The target is an Smr domain-containing protein from Candidatus Uhrbacteria: MPKPWKQSRESSRAIDTPESIAESKIFGAELSGNAPSIDLHGLDTDAGVHDLDIFLHSAFMRGEDVIKVIHGRGTGKMREAVHAFLSKQNIVETFRDGRSAAEISGVTYVVLRKRE

The starting binder is a nanobody, numbered sequentially along its chain: QVQLQESGGGLVQPGGSLRLSCAASGDGADDLERGWYRQAPGHQRELVAVKFGADTSYYTESVKGRFTISRDNARKMVYLQMNSLKPEDTAVYYCNAFRWENEDGKTIFRIYWGQGTQVTVSS

The predicted pose of the binder on its target:
Amino acid sequence: MPKPWKQSRESSRAIDTPESIAESKIFGAELSGNAPSIDLHGLDTDAGVHDLDIFLHSAFMRGEDVIKVIHGRGTGKMREAVHAFLSKQNIVETFRDGRSAAEISGVTYVVLRKRE
Amino acid sequence: QVQLQESGGGLVQPGGSLRLSCAASGDGADDLERGWYRQAPGHQRELVAVKFGADTSYYTESVKGRFTISRDNARKMVYLQMNSLKPEDTAVYYCNAFRWENEDGKTIFRIYWGQGTQVTVSS
């Protein structure tokens, strides 16, 4: 019986680390465009972080691996508030800006820890 | 588009009770998760109670045992029963609703907020 893609992936990666796995998840989400998302642009920073808190915990309870936060470029204030909030969340494994020209400074990808 | 309307706020003495109501209307109002938040002057908006996931209710520590969130799906209502009210419960109370949507193969999280209802607890 051919190996499932999951088993093949595990056996073929000699250097899989939590950081490498998390980055692969974000990279896959960027390529596919399929990460579940919330759009915070147009909100003041307090409202945006408040909505993000709800989104983040709802996504965690659903077992989502990677999610996308759309905050816009603007002055950068919303991005800063989003990043500050995410850095304090125990359910967040890592996060980073989107890297495409269309997404740089306007989008943050978040990898969530597994729910027990 | 979902619209939310709070009601039931007012002036009450310490130790009194109020029941807040939040009516949902509009397209897709049936499949929403619901919560209550509050904002006192000079403070950030804070969680009061939420139904999160299928069966989970969360309450902020200061209201546990005094406040109860409930819902009536047939009427698209959510309620916050507030008992043993204290002056520190004075705030504008907001209901919210949220859901997951699938649009063109993409999963999007939507949040809707009401306009708020004032609760004042004073002797």

All structures and binding outcomes here are computed predictions, not lab measurements.

The first design makes the framework mutation Tyr58→Trp in the binder, replacing a residue with no consistent target contact. Against the parent sequence, meaning the best design so far, the variant loses on predicted binding. The tryptophan does reach target His57, so the contacts don't explain the loss. Tyr58 stays.

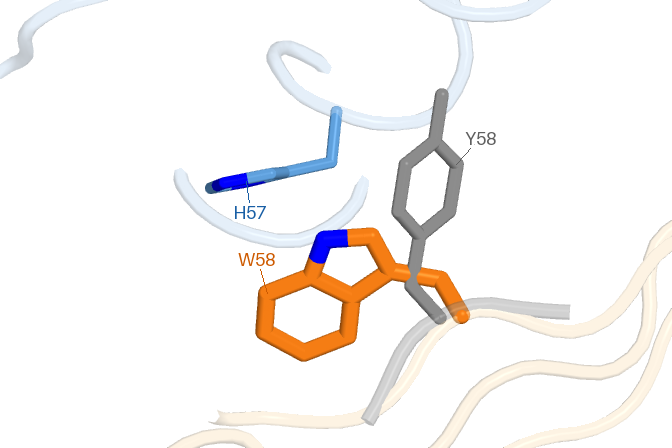
Tyr58→Trp beside target His57, with the old binder overlaid on the new pose, the old side chain in gray, the new one in orange and the target in blue. The close-ups each come from a single predicted structure, whose polar contacts are dashed; the discussion ignores those that don't recur across predictions.

Next is Phe109→Leu in CDR3. The phenylalanine sits against target Ile38, Ile54, Phe55 and Ser58, and its backbone hydrogen bonds to that of target Ser37. With leucine, the binder is predicted to bind far less tightly. No reliable binding pose emerges. Leucine is hydrophobic too, but it may be too small to bridge the target's strand and helix.

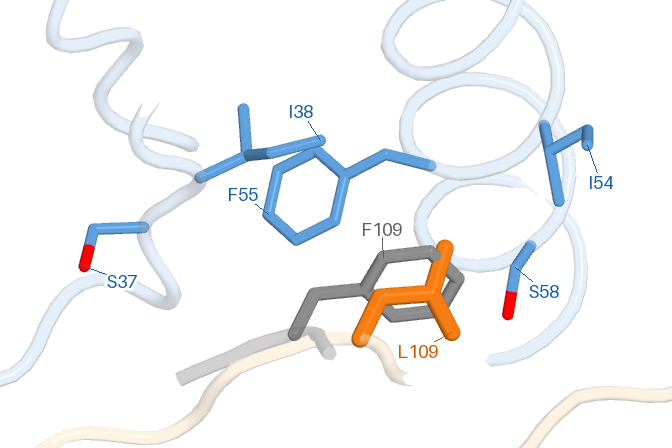
Phe109→Leu with target Ser37, Ile38, Ile54, Phe55 and Ser58.

Trp100→Met changes a CDR3 residue that touches target Pro36, Phe55, Ser58, Ala59 and Arg62 and hydrogen bonds to that serine. For predicted binding, the mutation is very harmful. The variant cannot be placed on the target with any certainty, plausibly because a thin, flexible chain cannot replace the broad indole ring.

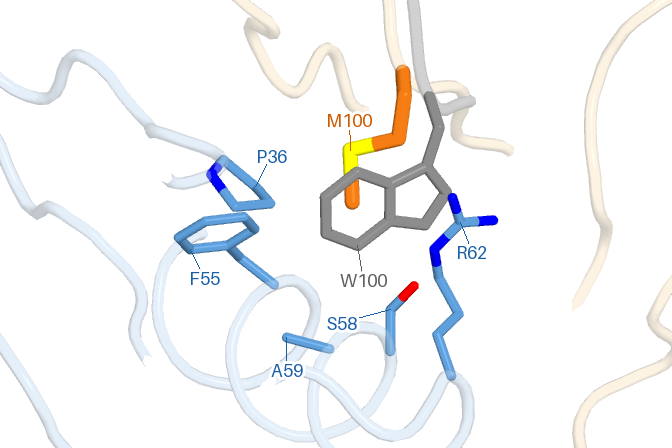
Trp100→Met with target Pro36, Phe55, Ser58, Ala59 and Arg62.

Lys106→Ser, also in CDR3, replaces a residue that hydrogen bonds to the backbone of target Gly33. The computed binding outlook is about neutral. Serine makes no lasting contact, which suggests that the bond to this target loop contributes little. The parent sequence keeps its lysine.

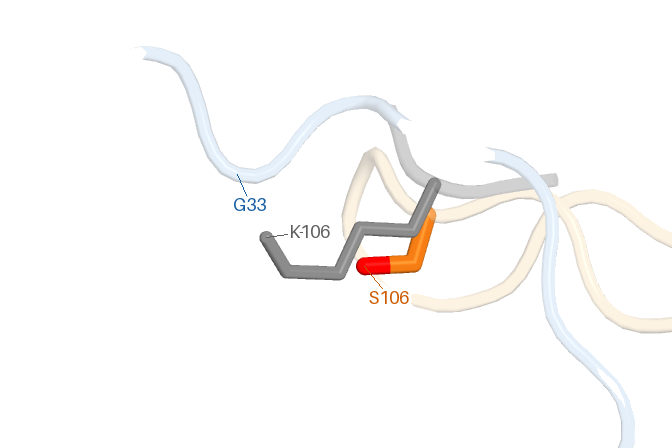
Lys106→Ser near target Gly33.

Trp100→Gly alters the residue lying between target Pro36 and the helix that carries Phe55 and Arg62. This variant is expected to bind much less strongly. Its pose is unresolved. Glycine has no side chain to cover that surface, and it may also loosen the CDR3 backbone.

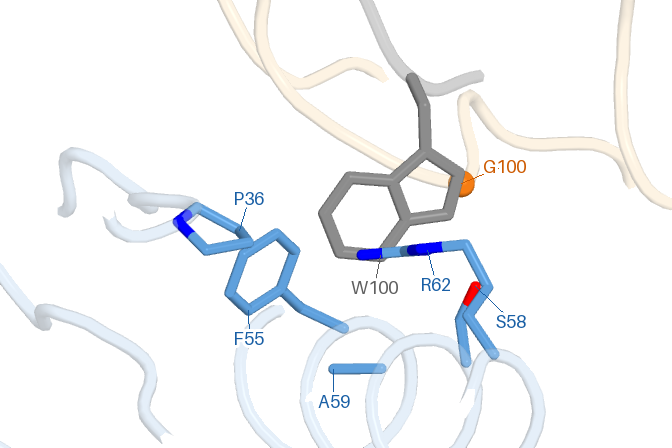
Trp100→Gly beside target Pro36, Phe55, Ser58, Ala59 and Arg62.

Trp100→Ile puts a branched aliphatic group where the indole meets target Pro36 and the helix. Compared with this variant, the parent sequence has a large predicted advantage. There is no dependable complex to inspect, but hydrophobicity alone seems insufficient: isoleucine offers neither a flat ring nor a side-chain hydrogen bond.

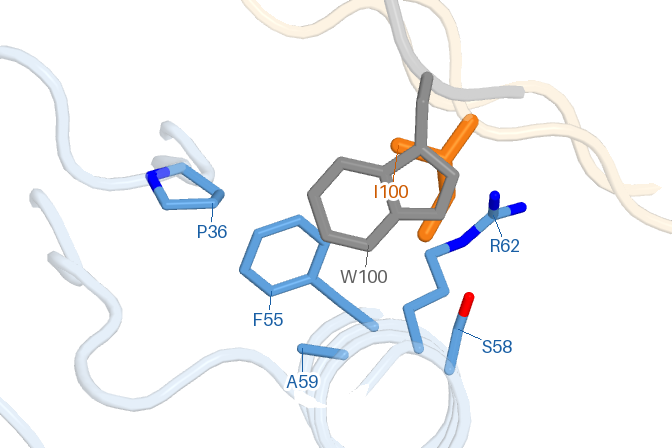
Trp100→Ile among target Pro36, Phe55, Ser58, Ala59 and Arg62.

Phe109→Tyr adds a hydroxyl to the ring that rests against target Ile38, Ile54 and Phe55. With this mutation, modelled binding is far weaker. The binder finds no convincing position. A likely reason is that the hydroxyl lacks room or a polar partner among these hydrophobic side chains.

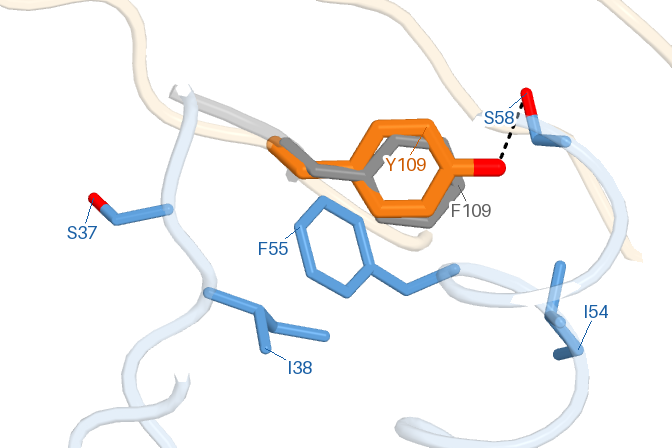
Phe109→Tyr with target Ser37, Ile38, Ile54, Phe55 and Ser58.

Phe109→Asp swaps the same ring, next to target Ile38 and Phe55, for a short acidic side chain. The predicted effect on binding is severely damaging. The new contacts can't be established, though aspartate would presumably leave space unfilled and bring a charge into a nonpolar site.

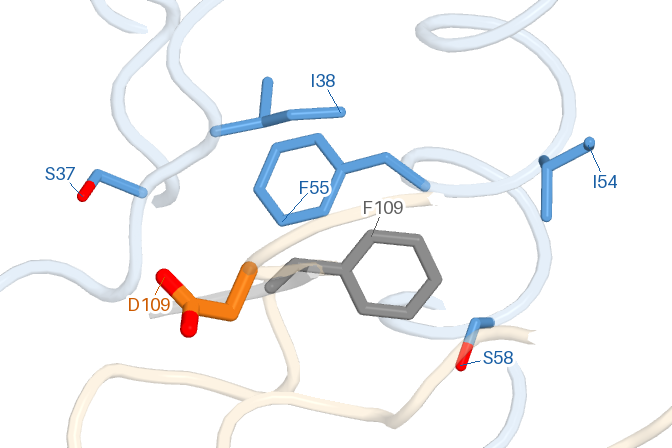
Phe109→Asp overlaid on the parent's pose, with target Ser37, Ile38, Ile54, Phe55 and Ser58.

Phe109→Arg puts a long, basic side chain where the ring meets target Ile38, Ile54 and Phe55. The modelled outlook is strongly negative. No trustworthy pose results. As with aspartate, the cost of taking a charged group out of water is a reasonable explanation.

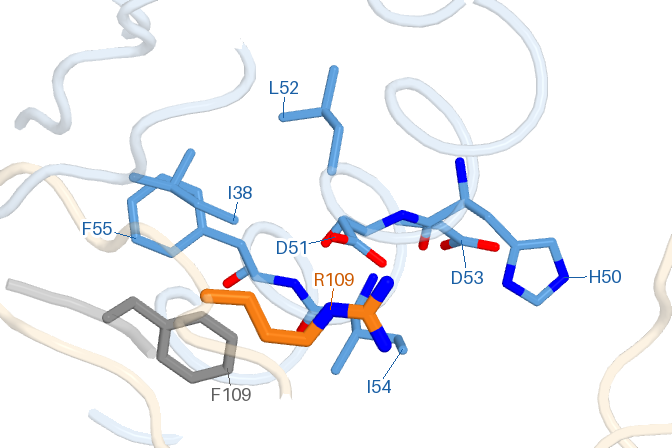
Phe109→Arg overlaid on the parent's pose, with target Ile38 and the stretch from His50 to Phe55.

Ile111→Asn changes a CDR3 residue that leans on target Asp51 and Ile54. The variant is predicted to bind much less strongly. Its placement is uncertain. Asparagine is roughly similar in size but polar, so it probably makes a poor partner for target Ile54.

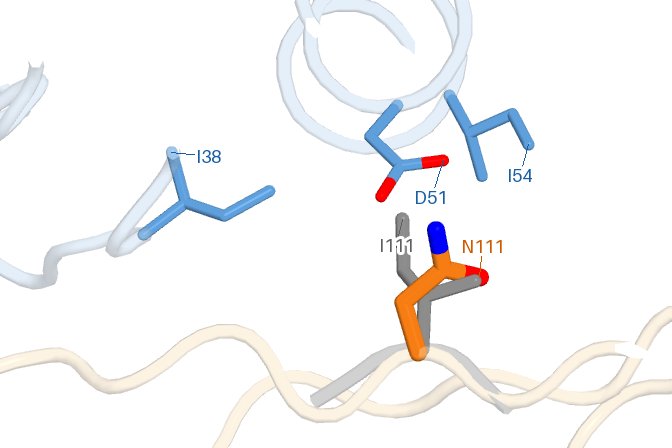
Ile111→Asn overlaid on the parent's pose, with target Ile38, Asp51 and Ile54.

Thr107→Lys replaces a CDR3 residue that touches target Pro36 and pairs backbone to backbone with target Ser37. The predicted comparison goes heavily to the parent sequence. The variant has no well-defined pose. Threonine's beta branch favors an extended backbone, so it may support the strand pairing better than lysine does.

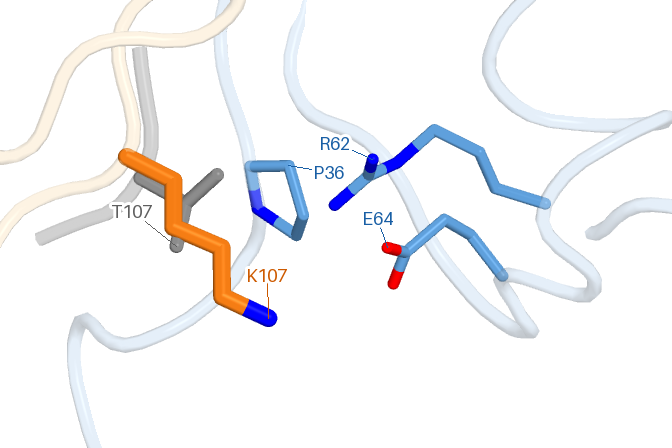
Thr107→Lys with target Pro36, Arg62 and Glu64.

Trp100→Gln substitutes an amide for the indole, at the residue that contacts target Pro36 and Phe55 and hydrogen bonds to target Ser58. With glutamine, the binder is expected to hold on far less tightly. The complex is again unresolved. Glutamine can donate a hydrogen bond, so the missing ring surface looks like the common problem at this position.

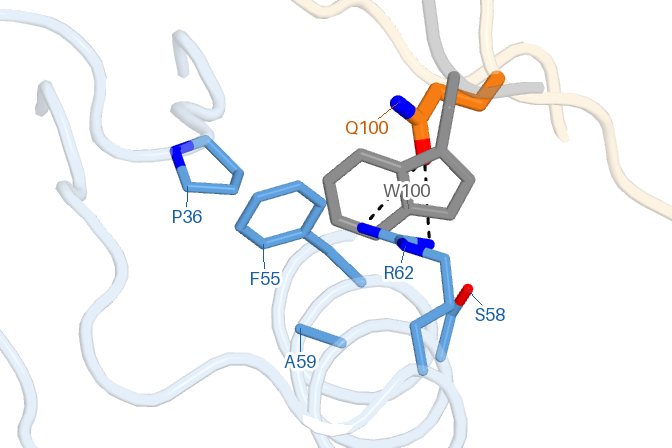
Trp100→Gln with target Pro36, Phe55, Ser58, Ala59 and Arg62.

Ile108→Asn alters a CDR3 residue that only grazes target Ser37. For computed binding, this is very harmful. No credible pose is found, and so slight a contact doesn't account for the result. Perhaps isoleucine helps shape the strand that presents binder Thr107 and Phe109.

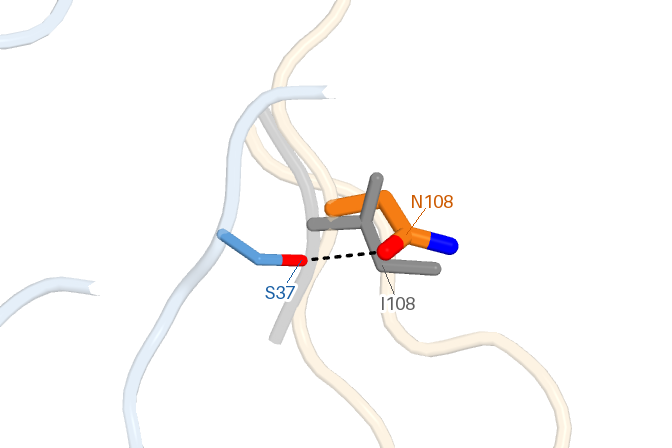
Ile108→Asn near target Ser37.

Phe109→Trp enlarges the aromatic group lying against target Ile38, Ile54, Phe55 and Ser58. The predicted outlook is negative, though less so than for the earlier mutations here. The pose is still unreliable. Tryptophan may retain some of the benefit of a flat, hydrophobic ring while being too bulky to fit well.

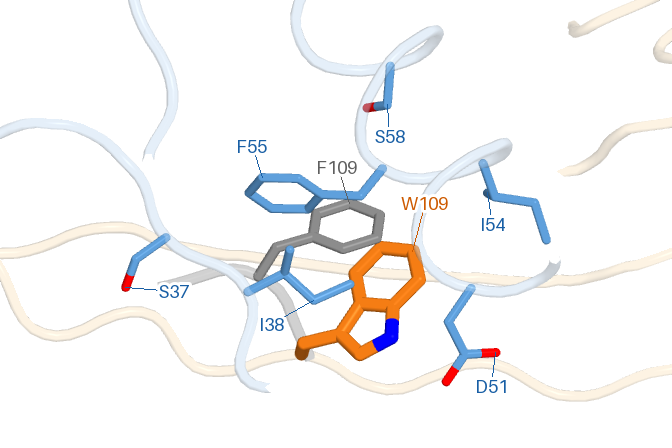
Phe109→Trp with target Ser37, Ile38, Asp51, Ile54, Phe55 and Ser58.

Thr107→Ala shortens the residue that sits on target Pro36 and pairs with target Ser37. This variant is expected to bind far more weakly. Its contacts can't be read with any assurance. Since both small alanine and long lysine fare badly, threonine's branched shape or its hydroxyl probably matters more than size alone.

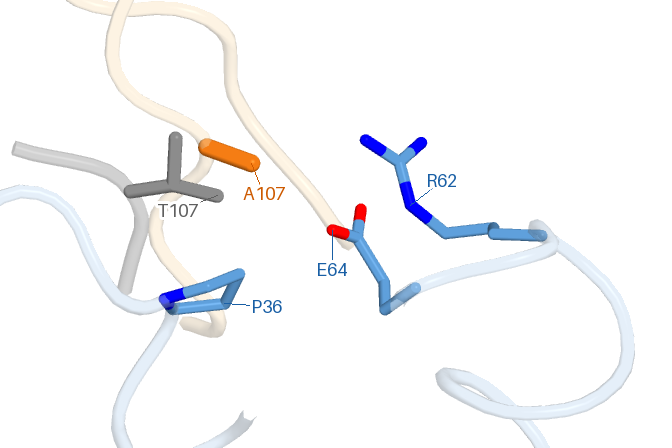
Thr107→Ala with target Pro36, Arg62 and Glu64.

Ile111→Phe places a ring where isoleucine meets target Asp51 and Ile54. In predicted binding, the parent sequence leads by a wide margin. The variant settles into no clear pose. Taken with the asparagine result, this suggests that the site needs a side chain that is both nonpolar and compact.

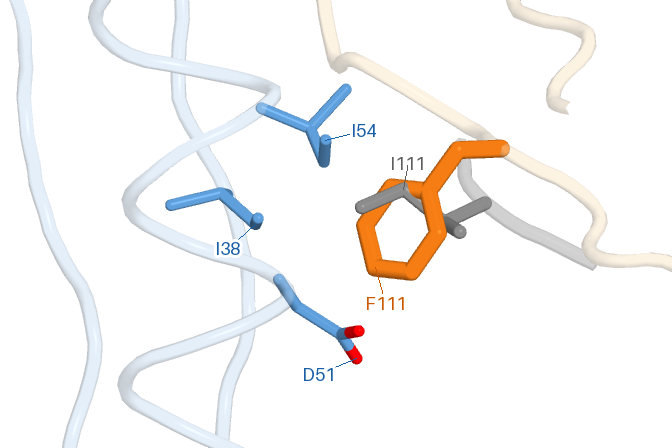
Ile111→Phe with target Ile38, Asp51 and Ile54.

Phe109→Val trades the ring contacting target Ile38, Ile54 and Phe55 for a small, branched side chain. With valine, the binder is modelled as binding much less tightly. No dependable arrangement appears. Valine suits strands, but like leucine it probably cannot fill the space that phenylalanine occupies.

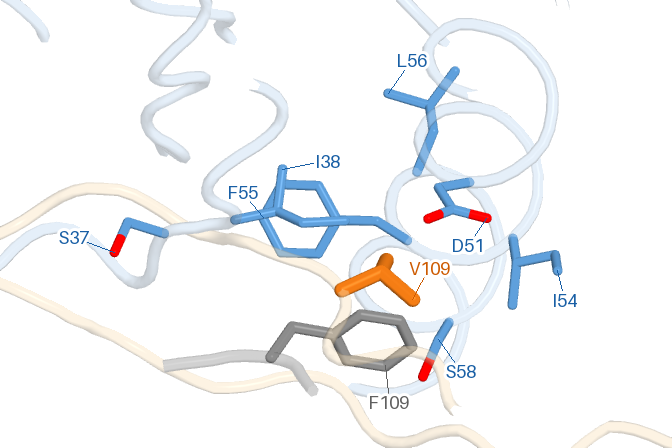
Phe109→Val overlaid on the parent's pose, with target residues including Ser37, Ile38, Ile54, Phe55 and Ser58.

Phe98→Met changes a CDR3 residue that rests on target Ile54. For predicted binding, the mutation is beneficial, and this design becomes the parent sequence. Methionine keeps the Ile54 contact. Elsewhere, binder Trp113 picks up target His50, while binder Phe109 loses touch with target Ile38. The flexible side chain may let the binder settle more comfortably against the helix, although the contacts alone don't establish why it helps.

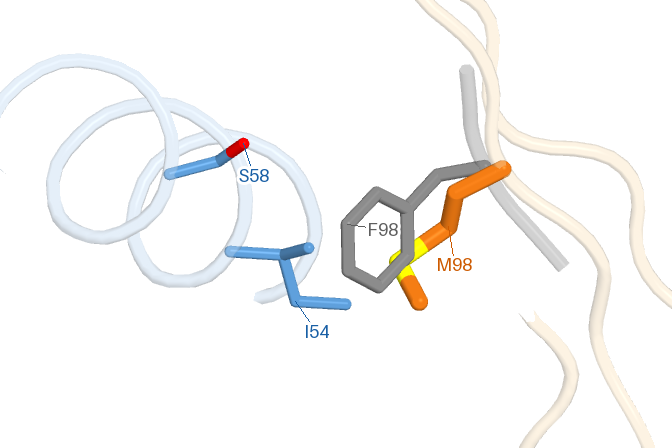
Phe98→Met with target Ile54 and Ser58.

Phe52→Tyr, in CDR2, is made with Met98 in place. The phenylalanine touches target Met61 in the starting design but has no persistent contact in the current parent sequence. The predicted outlook is strongly positive, and the mutation is kept. Tyrosine lies against target Ser58 and Met61. Binder Glu33 gains a hydrogen bond to target Ser58 and binder Trp100 reaches target Glu64, while binder Trp113 loses its hydrogen bond to target Asp51. The more polar ring may seat better at this partly polar end of the helix, though no hydrogen bond from the tyrosine itself to the target is seen.

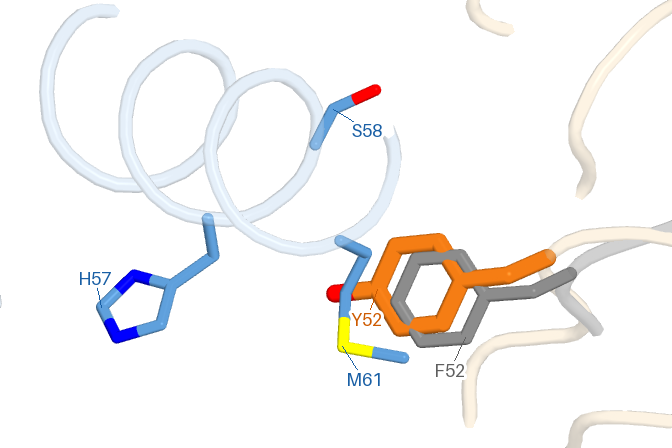
Phe52→Tyr with target His57, Ser58 and Met61, with the old binder overlaid on the new pose.

The best design overall carries Phe98→Met and Phe52→Tyr: QVQLQESGGGLVQPGGSLRLSCAASGDGADDLERGWYRQAPGHQRELVAVKYGADTSYYTESVKGRFTISRDNARKMVYLQMNSLKPEDTAVYYCNAMRWENEDGKTIFRIYWGQGTQVTVSS

It is predicted to bind far better than the starting nanobody. Its modelled interface is well defined, and in that complex binder Phe109 again touches target Ile38.

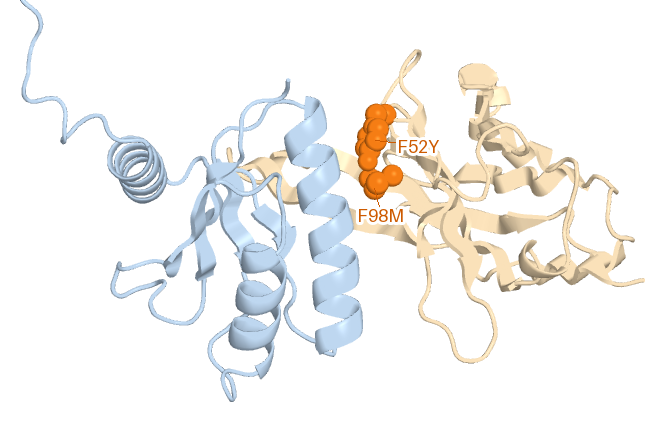
The whole final complex, with the target in pale blue, the binder in pale orange, and the side chains of binder Tyr52 and Met98 as orange spheres.

For this target, the predictions favor a binder that pairs its CDR3 backbone with target Ser37 and covers the neighboring helix from His50 to Arg62. On the binder, that calls for tryptophan's broad ring at 100, a plain phenyl ring at 109, threonine at 107 and a compact hydrophobic residue such as isoleucine at 111. Ile108 is worth keeping despite its minimal contact. Framework residues Tyr37, Arg45 and Trp113 cover the patch around target His50 and Ile54, but their contributions are untested.

The predicted gains come beside that core, from a flexible methionine at binder position 98 against target Ile54 and a tyrosine at 52 against target Ser58 and Met61, the latter tried only alongside Met98. Binder position 106 accepts serine about as well as lysine. The predictions argue against tryptophan at binder position 58, smaller or nonaromatic residues at 100, lysine or alanine at 107, asparagine at 108, changes in size or polarity at 109, and polar or bulky replacements at 111.